# An antibody Fv against the helices of a tektin

A helical surface that mixes charged, polar and aliphatic side chains poses a double chemical problem. A binder has to cover exposed hydrocarbon while supplying hydrogen bonds to the polar groups it takes out of water. Here that surface belonged to tektin from Caligus rogercresseyi, and the binder was an antibody Fv.

Target sequence: MEENILALESTINSKRAPLATAQQKLQQRKSRPNIELVSDEVEVMLHRECENIIESINKLEGILLKSCNSHLALQRPSWRWKSKLR

Starting design: VH: QVQLQESGPGLVKPSETLSLTCTVSGGSILGRYWSWIRQPPGKGLEWIGYILSSGSPNYNPSLKSRVTISVDTSKKQFSLKLSSVTAADTAVYYCARSLTFYIPAAFDIWGQGTMVTVSS VL: QSALTQPASVSGSPGQSITISCTGTSSDIGGFHYVSWYQQHPGKAPKFMIYDVSKRASGVSNRFSGSKSGNTASLTISGLQAEDEADYYCSSYSYSMNVAFGGGTKLTVL

Co-folded model of the target and the binder:
Amino acid sequence: MEENILALESTINSKRAPLATAQQKLQQRKSRPNIELVSDEVEVMLHRECENIIESINKLEGILLKSCNSHLALQRPSWRWKSKLR
Amino acid sequence: QVQLQESGPGLVKPSETLSLTCTVSGGSILGRYWSWIRQPPGKGLEWIGYILSSGSPNYNPSLKSRVTISVDTSKKQFSLKLSSVTAADTAVYYCARSLTFYIPAAFDIWGQGTMVTVSS
Amino acid sequence: QSALTQPASVSGSPGQSITISCTGTSSDIGGFHYVSWYQQHPGKAPKFMIYDVSKRASGVSNRFSGSKSGNTASLTISGLQAEDEADYYCSSYSYSMNVAFGGGTKLTVL
Repeated sequence: MEENILALESTINSKRAPLATAQQKLQQRKSRPNIELVSDEVEVMLHRECENIIESINKLEGILLKSCNSHLALQRPSWRWKSKLR
Repeated sequence: QVQLQESGPGLVKPSETLSLTCTVSGGSILGRYWSWIRQPPGKGLEWIGYILSSGSPNYNPSLKSRVTISVDTSKKQFSLKLSSVTAADTAVYYCARSLTFYIPAAFDIWGQGTMVTVSS
Repeated sequence: QSALTQPASVSGSPGQSITISCTGTSSDIGGFHYVSWYQQHPGKAPKFMIYDVSKRASGVSNRFSGSKSGNTASLTISGLQAEDEADYYCSSYSYSMNVAFGGGTKLTVL
């Protein structure tokens, strides 16, 4: 269980660099000379890439959070049940 | 209700290593980025670095040569070591949690902060 | 050293609206997609107020709103109250530094 949580963390973290790279490319395109400031298919593809990476991160974070909550719940009940039975 | 608490010496001599620990309570240390942030008296906030629970750190380039951040998941703690300190390192030191993995700068939970003075 | 520029101070009277700006001086794309805002009263830790430009943190009054236009993010406080007097910081992701804070803005309520 804990090993799976750490593997999910690593997978999510590995997506940060691609996201940052795509975002940097979009920012660099804003500084092009006016004659080159037309929207094109590269810009559309970069926006879509950013959206897809963010969506992937959000889905994996959801799975990770559920895994962290399940791990915590399995550790809680025995001590707390004994306290309540006093 | 995750809570963060900084601990460590409040006074450090010049050229020595500043060493702090942040203890995570009321929740899991897994699944988050954990940061150190400092604030010199009367000045603004400066991010020092973060660490992922798996042990991967990332540091502010201006401090990178002097900083080590580590995590102990079994103790629910992460730590800061800042070597070769000078008076410029006098500050309140905070530990903080990042809200999400794609917004590292969204610090949703902070410790109370601990003052560290660098003085002879 | 700050990649994010804030005015040093702003002021307003109770009941007014004020706006605090945060302008990126770097071309790092992460700077304004992920802006967060923090409130700090003297002697206290920063309080998480706004993230992702315009999303309010849990329990934060709707008098606080965030927005972005171009390379400038803005925090707007409506219905200004005495307890809003504090320092305000923006933060953003900066690829070269990973995280950057603005220099801070002192809000005075007259």

All structures and outcomes described here were computed predictions, and none was checked by experiment. Residues are numbered sequentially along each chain, not by an antibody scheme. Each variant was compared with the parent sequence, meaning the best design up to that point.

## CDR-H1 and CDR-L3

Binding of the target after heavy-chain R32Y and light-chain Y95L was predicted to deteriorate. Heavy-chain Arg32 had only grazed target Glu9 and Leu65, while light-chain Tyr95 had rested against target Gln24. The variant could not be placed reliably on the target. Losing either a positive charge near glutamate or an aromatic ring may have mattered, and both changes were dropped.

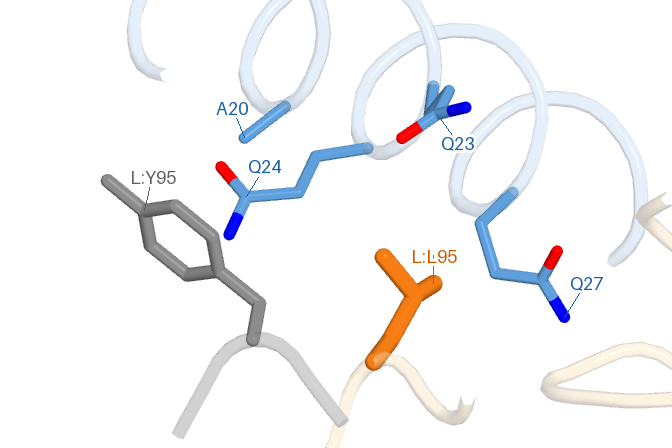
Light-chain Y95L is shown near target Ala20 and Gln24, with the old side chain gray, the new one orange and target residues blue. Here and below, any dashes link polar atoms that lie close in one sampled model; the discussion ignores those that don't recur across predictions.

When heavy-chain G31L was applied, contact with the target was expected to weaken. The glycine had hydrogen-bonded through its backbone to target Glu9, and the leucine variant had no dependable pose. A bulky side chain probably obstructed that close approach, so glycine stayed.

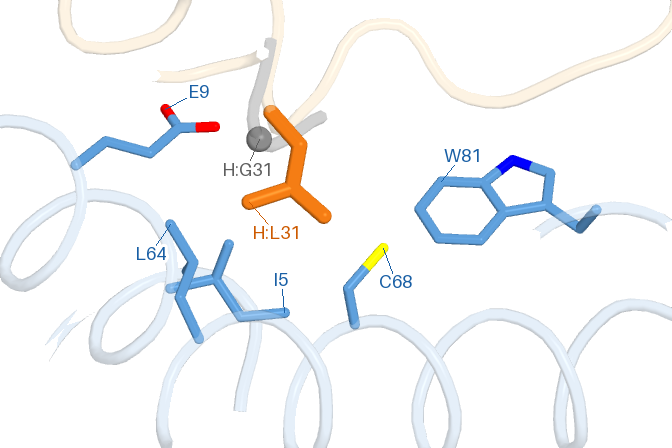
Heavy-chain G31L is shown with target Ile5, Glu9, Leu64 and Cys68.

## The heavy-chain loops

The modelled interaction between the target and the heavy-chain Y102D variant suffered. The tyrosine had lain against target Ile54 and Ile57, whereas the aspartate's position was uncertain. A short, charged side chain is costly to strip of water and likely made a poor partner for this aliphatic patch. The change was discarded.

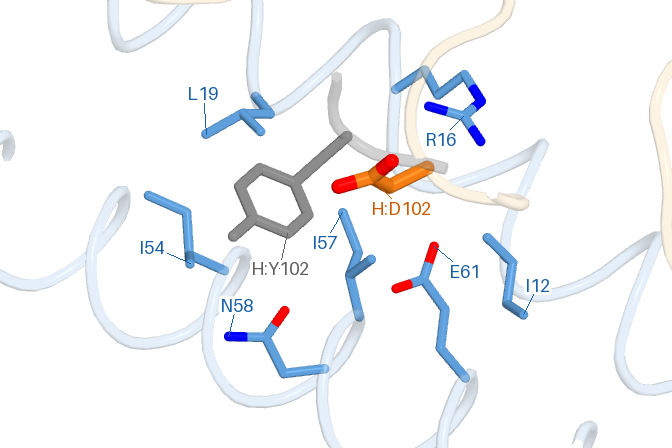
Heavy-chain Y102D is shown with target Ile54, Ile57 and Glu61.

Predicted binding after heavy-chain L30G deteriorated. The leucine had covered target Glu2 and Ile5, and without it no clear binding geometry emerged. Glycine removes packing surface and loosens the backbone, either of which could explain the loss. The parent sequence was retained.

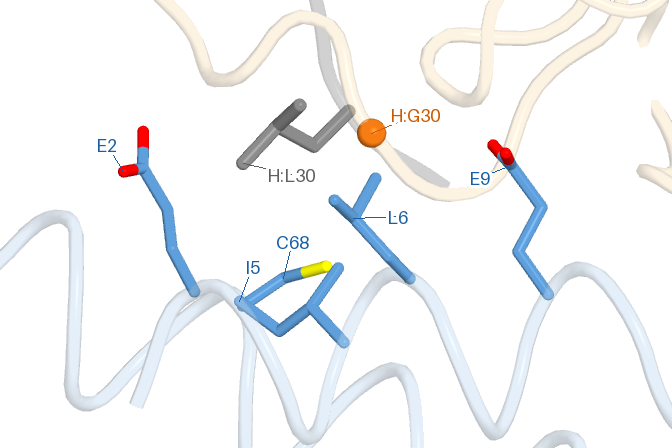
Heavy-chain L30G is shown with target Glu2, Ile5 and Leu6.

With heavy-chain N58S applied, contact with the target was expected to persist about unchanged. Neither asparagine nor serine at this CDR-H2 position touched the target steadily. Light-chain His33 gained a contact with target Gln23, but without evident benefit, and the change was not carried forward.

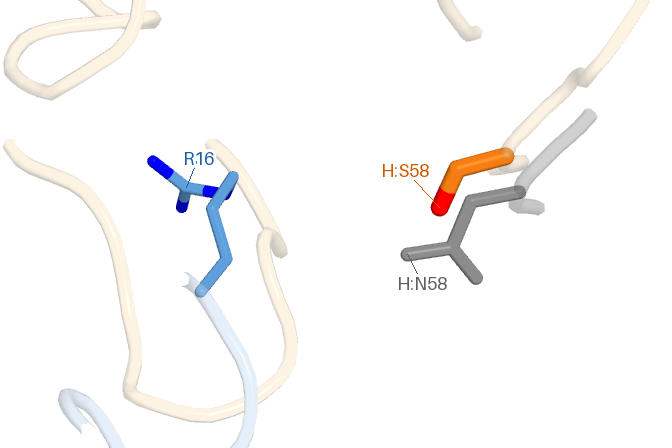
Heavy-chain N58S is shown with target Arg16.

The computed interaction between the target and the heavy-chain F101Y variant suffered. The phenylalanine had nestled among target Glu9, Ile12, Glu61 and Leu64, with its backbone hydrogen-bonded to Glu61. Tyrosine added only a hydroxyl, yet left the pose unresolved, suggesting little room for an extra polar group at the ring's tip. Phenylalanine stayed.

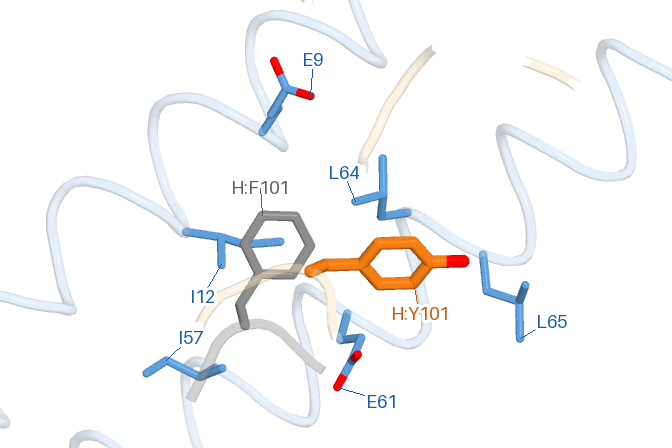
Heavy-chain F101Y is shown with target Glu9, Ile12, Glu61 and Leu64.

Binding of the target after heavy-chain L30F was predicted to improve. Phenylalanine preserved the leucine's contacts with target Glu2 and Ile5 and also reached Leu6. Taken with the glycine result, this suggested that the position rewarded a larger nonpolar surface laid along the helix. This variant became the parent sequence.

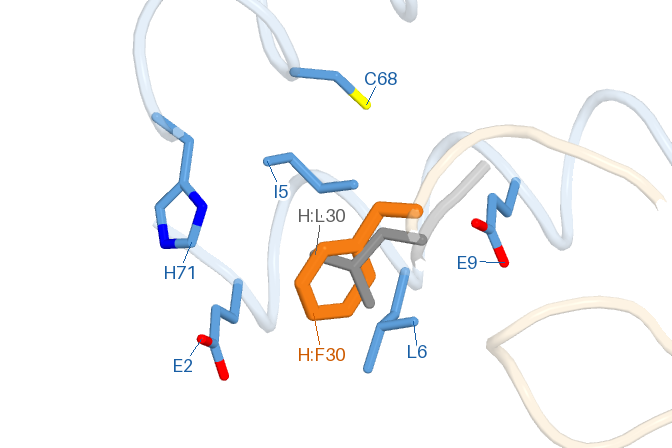
Heavy-chain L30F is shown with target Glu2, Ile5 and Leu6.

## CDR-L3 and the heavy-chain contacts

When heavy-chain F101Y and light-chain Y95R were applied together, contact with the target was expected to weaken sharply. In the parent sequence, heavy-chain Phe101 met target Ile12, Glu61 and Leu64, and light-chain Tyr95 now lay on target Ala20. The variant had no trustworthy pose and was rejected. Placing a charge against alanine may have compounded the hydroxyl's cost.

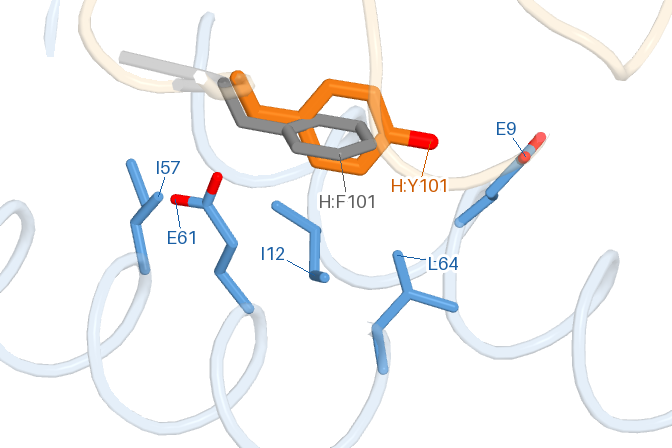
Heavy-chain F101Y, laid onto the earlier design's pose, is shown with target Ile12, Glu61 and Leu64.

The predicted interaction between the target and the variant carrying heavy-chain G31I and S56N suffered greatly. Heavy-chain Gly31 had bonded to target Glu9, whereas Ser56 of the same chain had merely brushed target Asn13. The new contacts could not be established. Crowding by isoleucine would fit the earlier leucine result, although the asparagine might have contributed. Neither was kept.

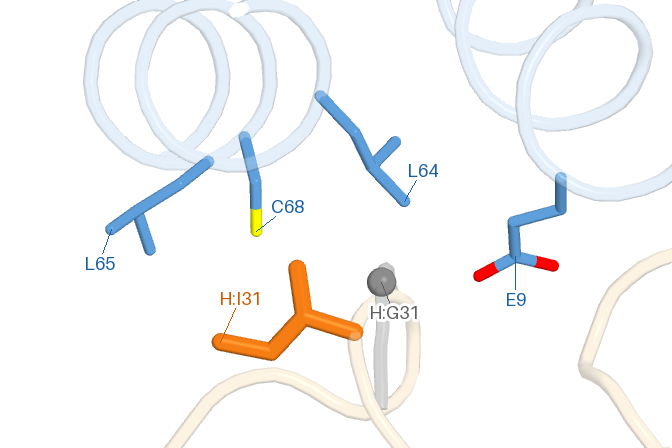
Heavy-chain G31I is shown with target Glu9, Leu64, Leu65 and Cys68.

Modelled binding after heavy-chain S28Q deteriorated. The serine had skimmed target Cys68 and Leu72, and the longer glutamine settled against Cys68. Elsewhere, heavy-chain Tyr50 gained packing against target Arg16 and heavy-chain Thr73 a hydrogen bond to target Glu2, but heavy-chain Tyr102 lost target Ile54. That hydrophobic loss may have outweighed the gains, and serine stayed.

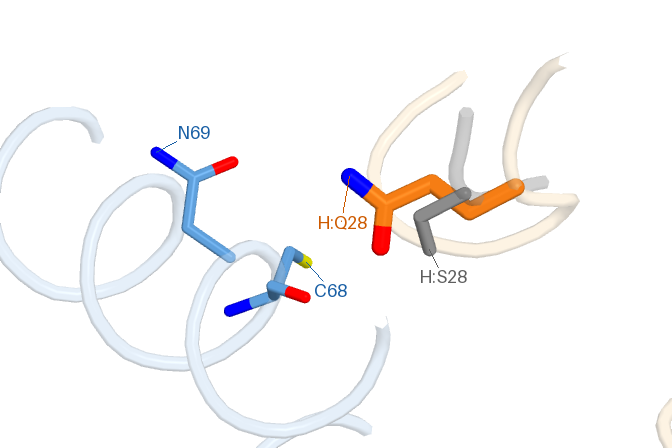
Heavy-chain S28Q is shown with target Cys68 and Asn69.

When heavy-chain F101Y was applied alone to the parent sequence bearing heavy-chain Phe30, contact was expected to weaken. Packing against target Ile12, Glu61 and Leu64, along with the backbone bond to Glu61, gave way to an uncertain pose. The altered CDR-H1 apparently did not offset the hydroxyl's cost, and the change was dropped.

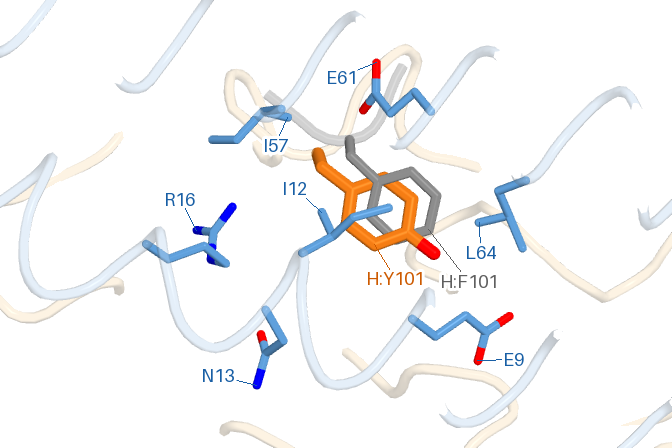
Heavy-chain F101Y is shown with target Ile12, Ile57, Glu61 and Leu64.

The computed interaction between the target and the variant combining heavy-chain G31F with light-chain Y95R suffered severely. The glycine had bonded to target Glu9 and the tyrosine had covered target Ala20, but neither replacement could be located with confidence. Bulk at heavy-chain position 31 was again a plausible cause, though inseparable from the arginine's effect. The parent sequence stood.

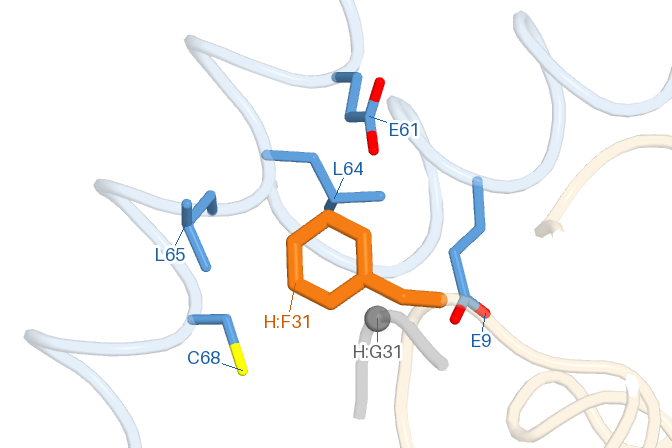
Heavy-chain G31F is shown with target Glu9, Glu61, Leu64 and Leu65.

## The light-chain loops and CDR-H3

Binding of the target after light-chain M97D was predicted to improve. Neither residue made lasting contact with the target, although light-chain Phe32 newly leaned on target Leu26. The contacts at the changed position did not explain the gain, which may have been indirect. Aspartate entered the parent sequence.

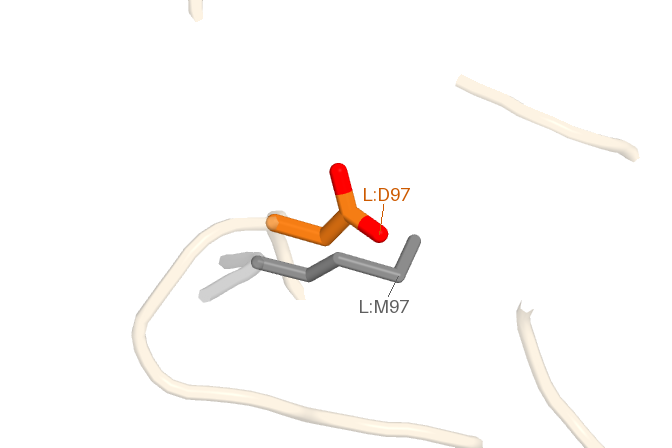
Light-chain M97D is shown with no target residue close enough to be drawn.

When heavy-chain F101M and Y102L were applied together, contact with the target was expected to strengthen. Methionine kept the phenylalanine's contacts with target Ile12 and Glu61 and gave up Leu64. It also restored packing against Glu9 and the backbone bond to Glu61, both absent from this parent sequence. Leucine covered target Ile54 and Ile57, as tyrosine had.

Aromatic rings were therefore dispensable here, and flexible aliphatic side chains may have fitted the helices more closely. Neither change could be credited alone, and both were carried forward.

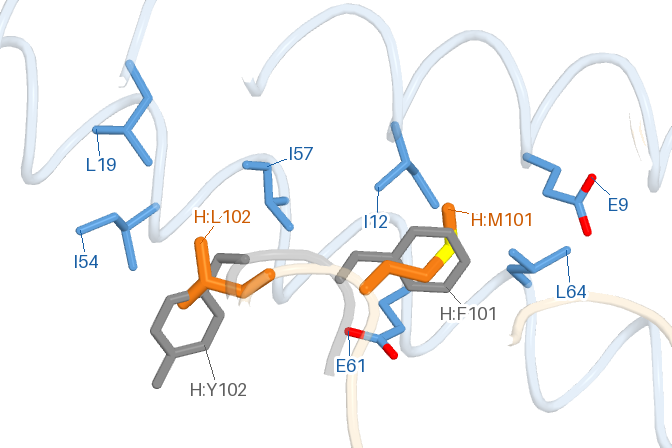
Heavy-chain F101M and Y102L are shown with target Glu9, Ile12, Ile54, Ile57 and Glu61.

The modelled interaction between the target and the variant with heavy-chain L102V and light-chain S26G suffered greatly. The shorter valine held target Ile57 but not Ile54, and the glycine lacked the serine's backbone bond to target Gln27. Heavy-chain Ser54 also lost a hydrogen bond to target Glu9, and light-chain Phe32 left target Gln27. Light-chain Tyr95 traded target Ala17 for Leu19, while light-chain Ser96 gained target Gln24. Shorter reach, a looser CDR-L1 or both may have shifted the interface, and neither change was kept.

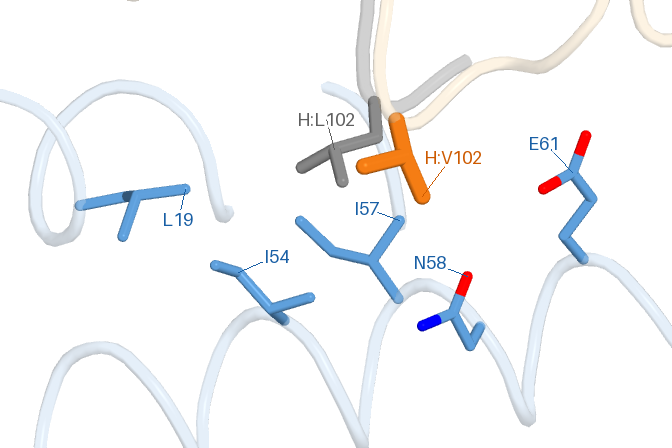
Heavy-chain L102V is shown with target Leu19, Ile54 and Ile57.

## The whole interface

The best design carried heavy-chain L30F, F101M and Y102L with light-chain M97D. Its predicted binding was far better than that of the starting design, although the modelled interface was only moderately certain.

Final design: VH: QVQLQESGPGLVKPSETLSLTCTVSGGSIFGRYWSWIRQPPGKGLEWIGYILSSGSPNYNPSLKSRVTISVDTSKKQFSLKLSSVTAADTAVYYCARSLTMLIPAAFDIWGQGTMVTVSS VL: QSALTQPASVSGSPGQSITISCTGTSSDIGGFHYVSWYQQHPGKAPKFMIYDVSKRASGVSNRFSGSKSGNTASLTISGLQAEDEADYYCSSYSYSDNVAFGGGTKLTVL

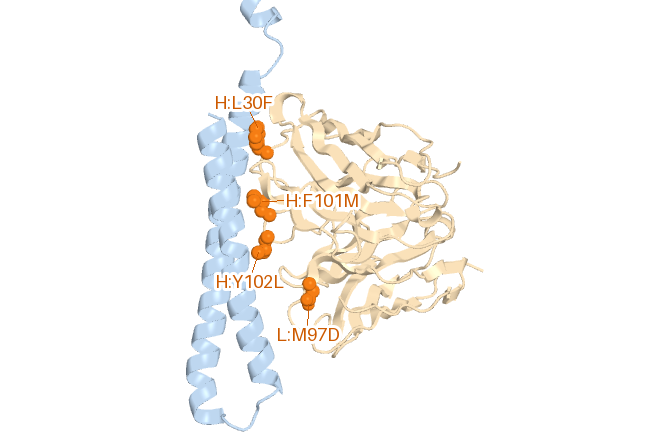
The whole final complex is shown with the target pale blue, the binder pale orange and the side chains that differ from the start as orange spheres.

The predictions favored hydrophobic packing around a polar center. In that center, heavy-chain Gly31, Ser53 and Ser54 hydrogen-bonded to target Glu9, heavy-chain Tyr33 to target Asn13 and Arg16, and light-chain Tyr93 to the same arginine. Around it, the preferred heavy chain had a large nonpolar ring at position 30, flexible methionine at 101, and a hydrophobic residue at 102 long enough to span target Ile54 and Ile57. The preferred light chain had aspartate at 97 and kept Ser26, Phe32 and Tyr95 against the target, although those contacts were never tested singly.

In the heavy chain, the predictions argued against glutamine at 28, glycine at 30, bulk at 31, tyrosine at 101 and aspartate at 102. Valine at heavy-chain 102 and replacements of light-chain Ser26 or Tyr95 also looked unfavorable, but only on the evidence of paired changes.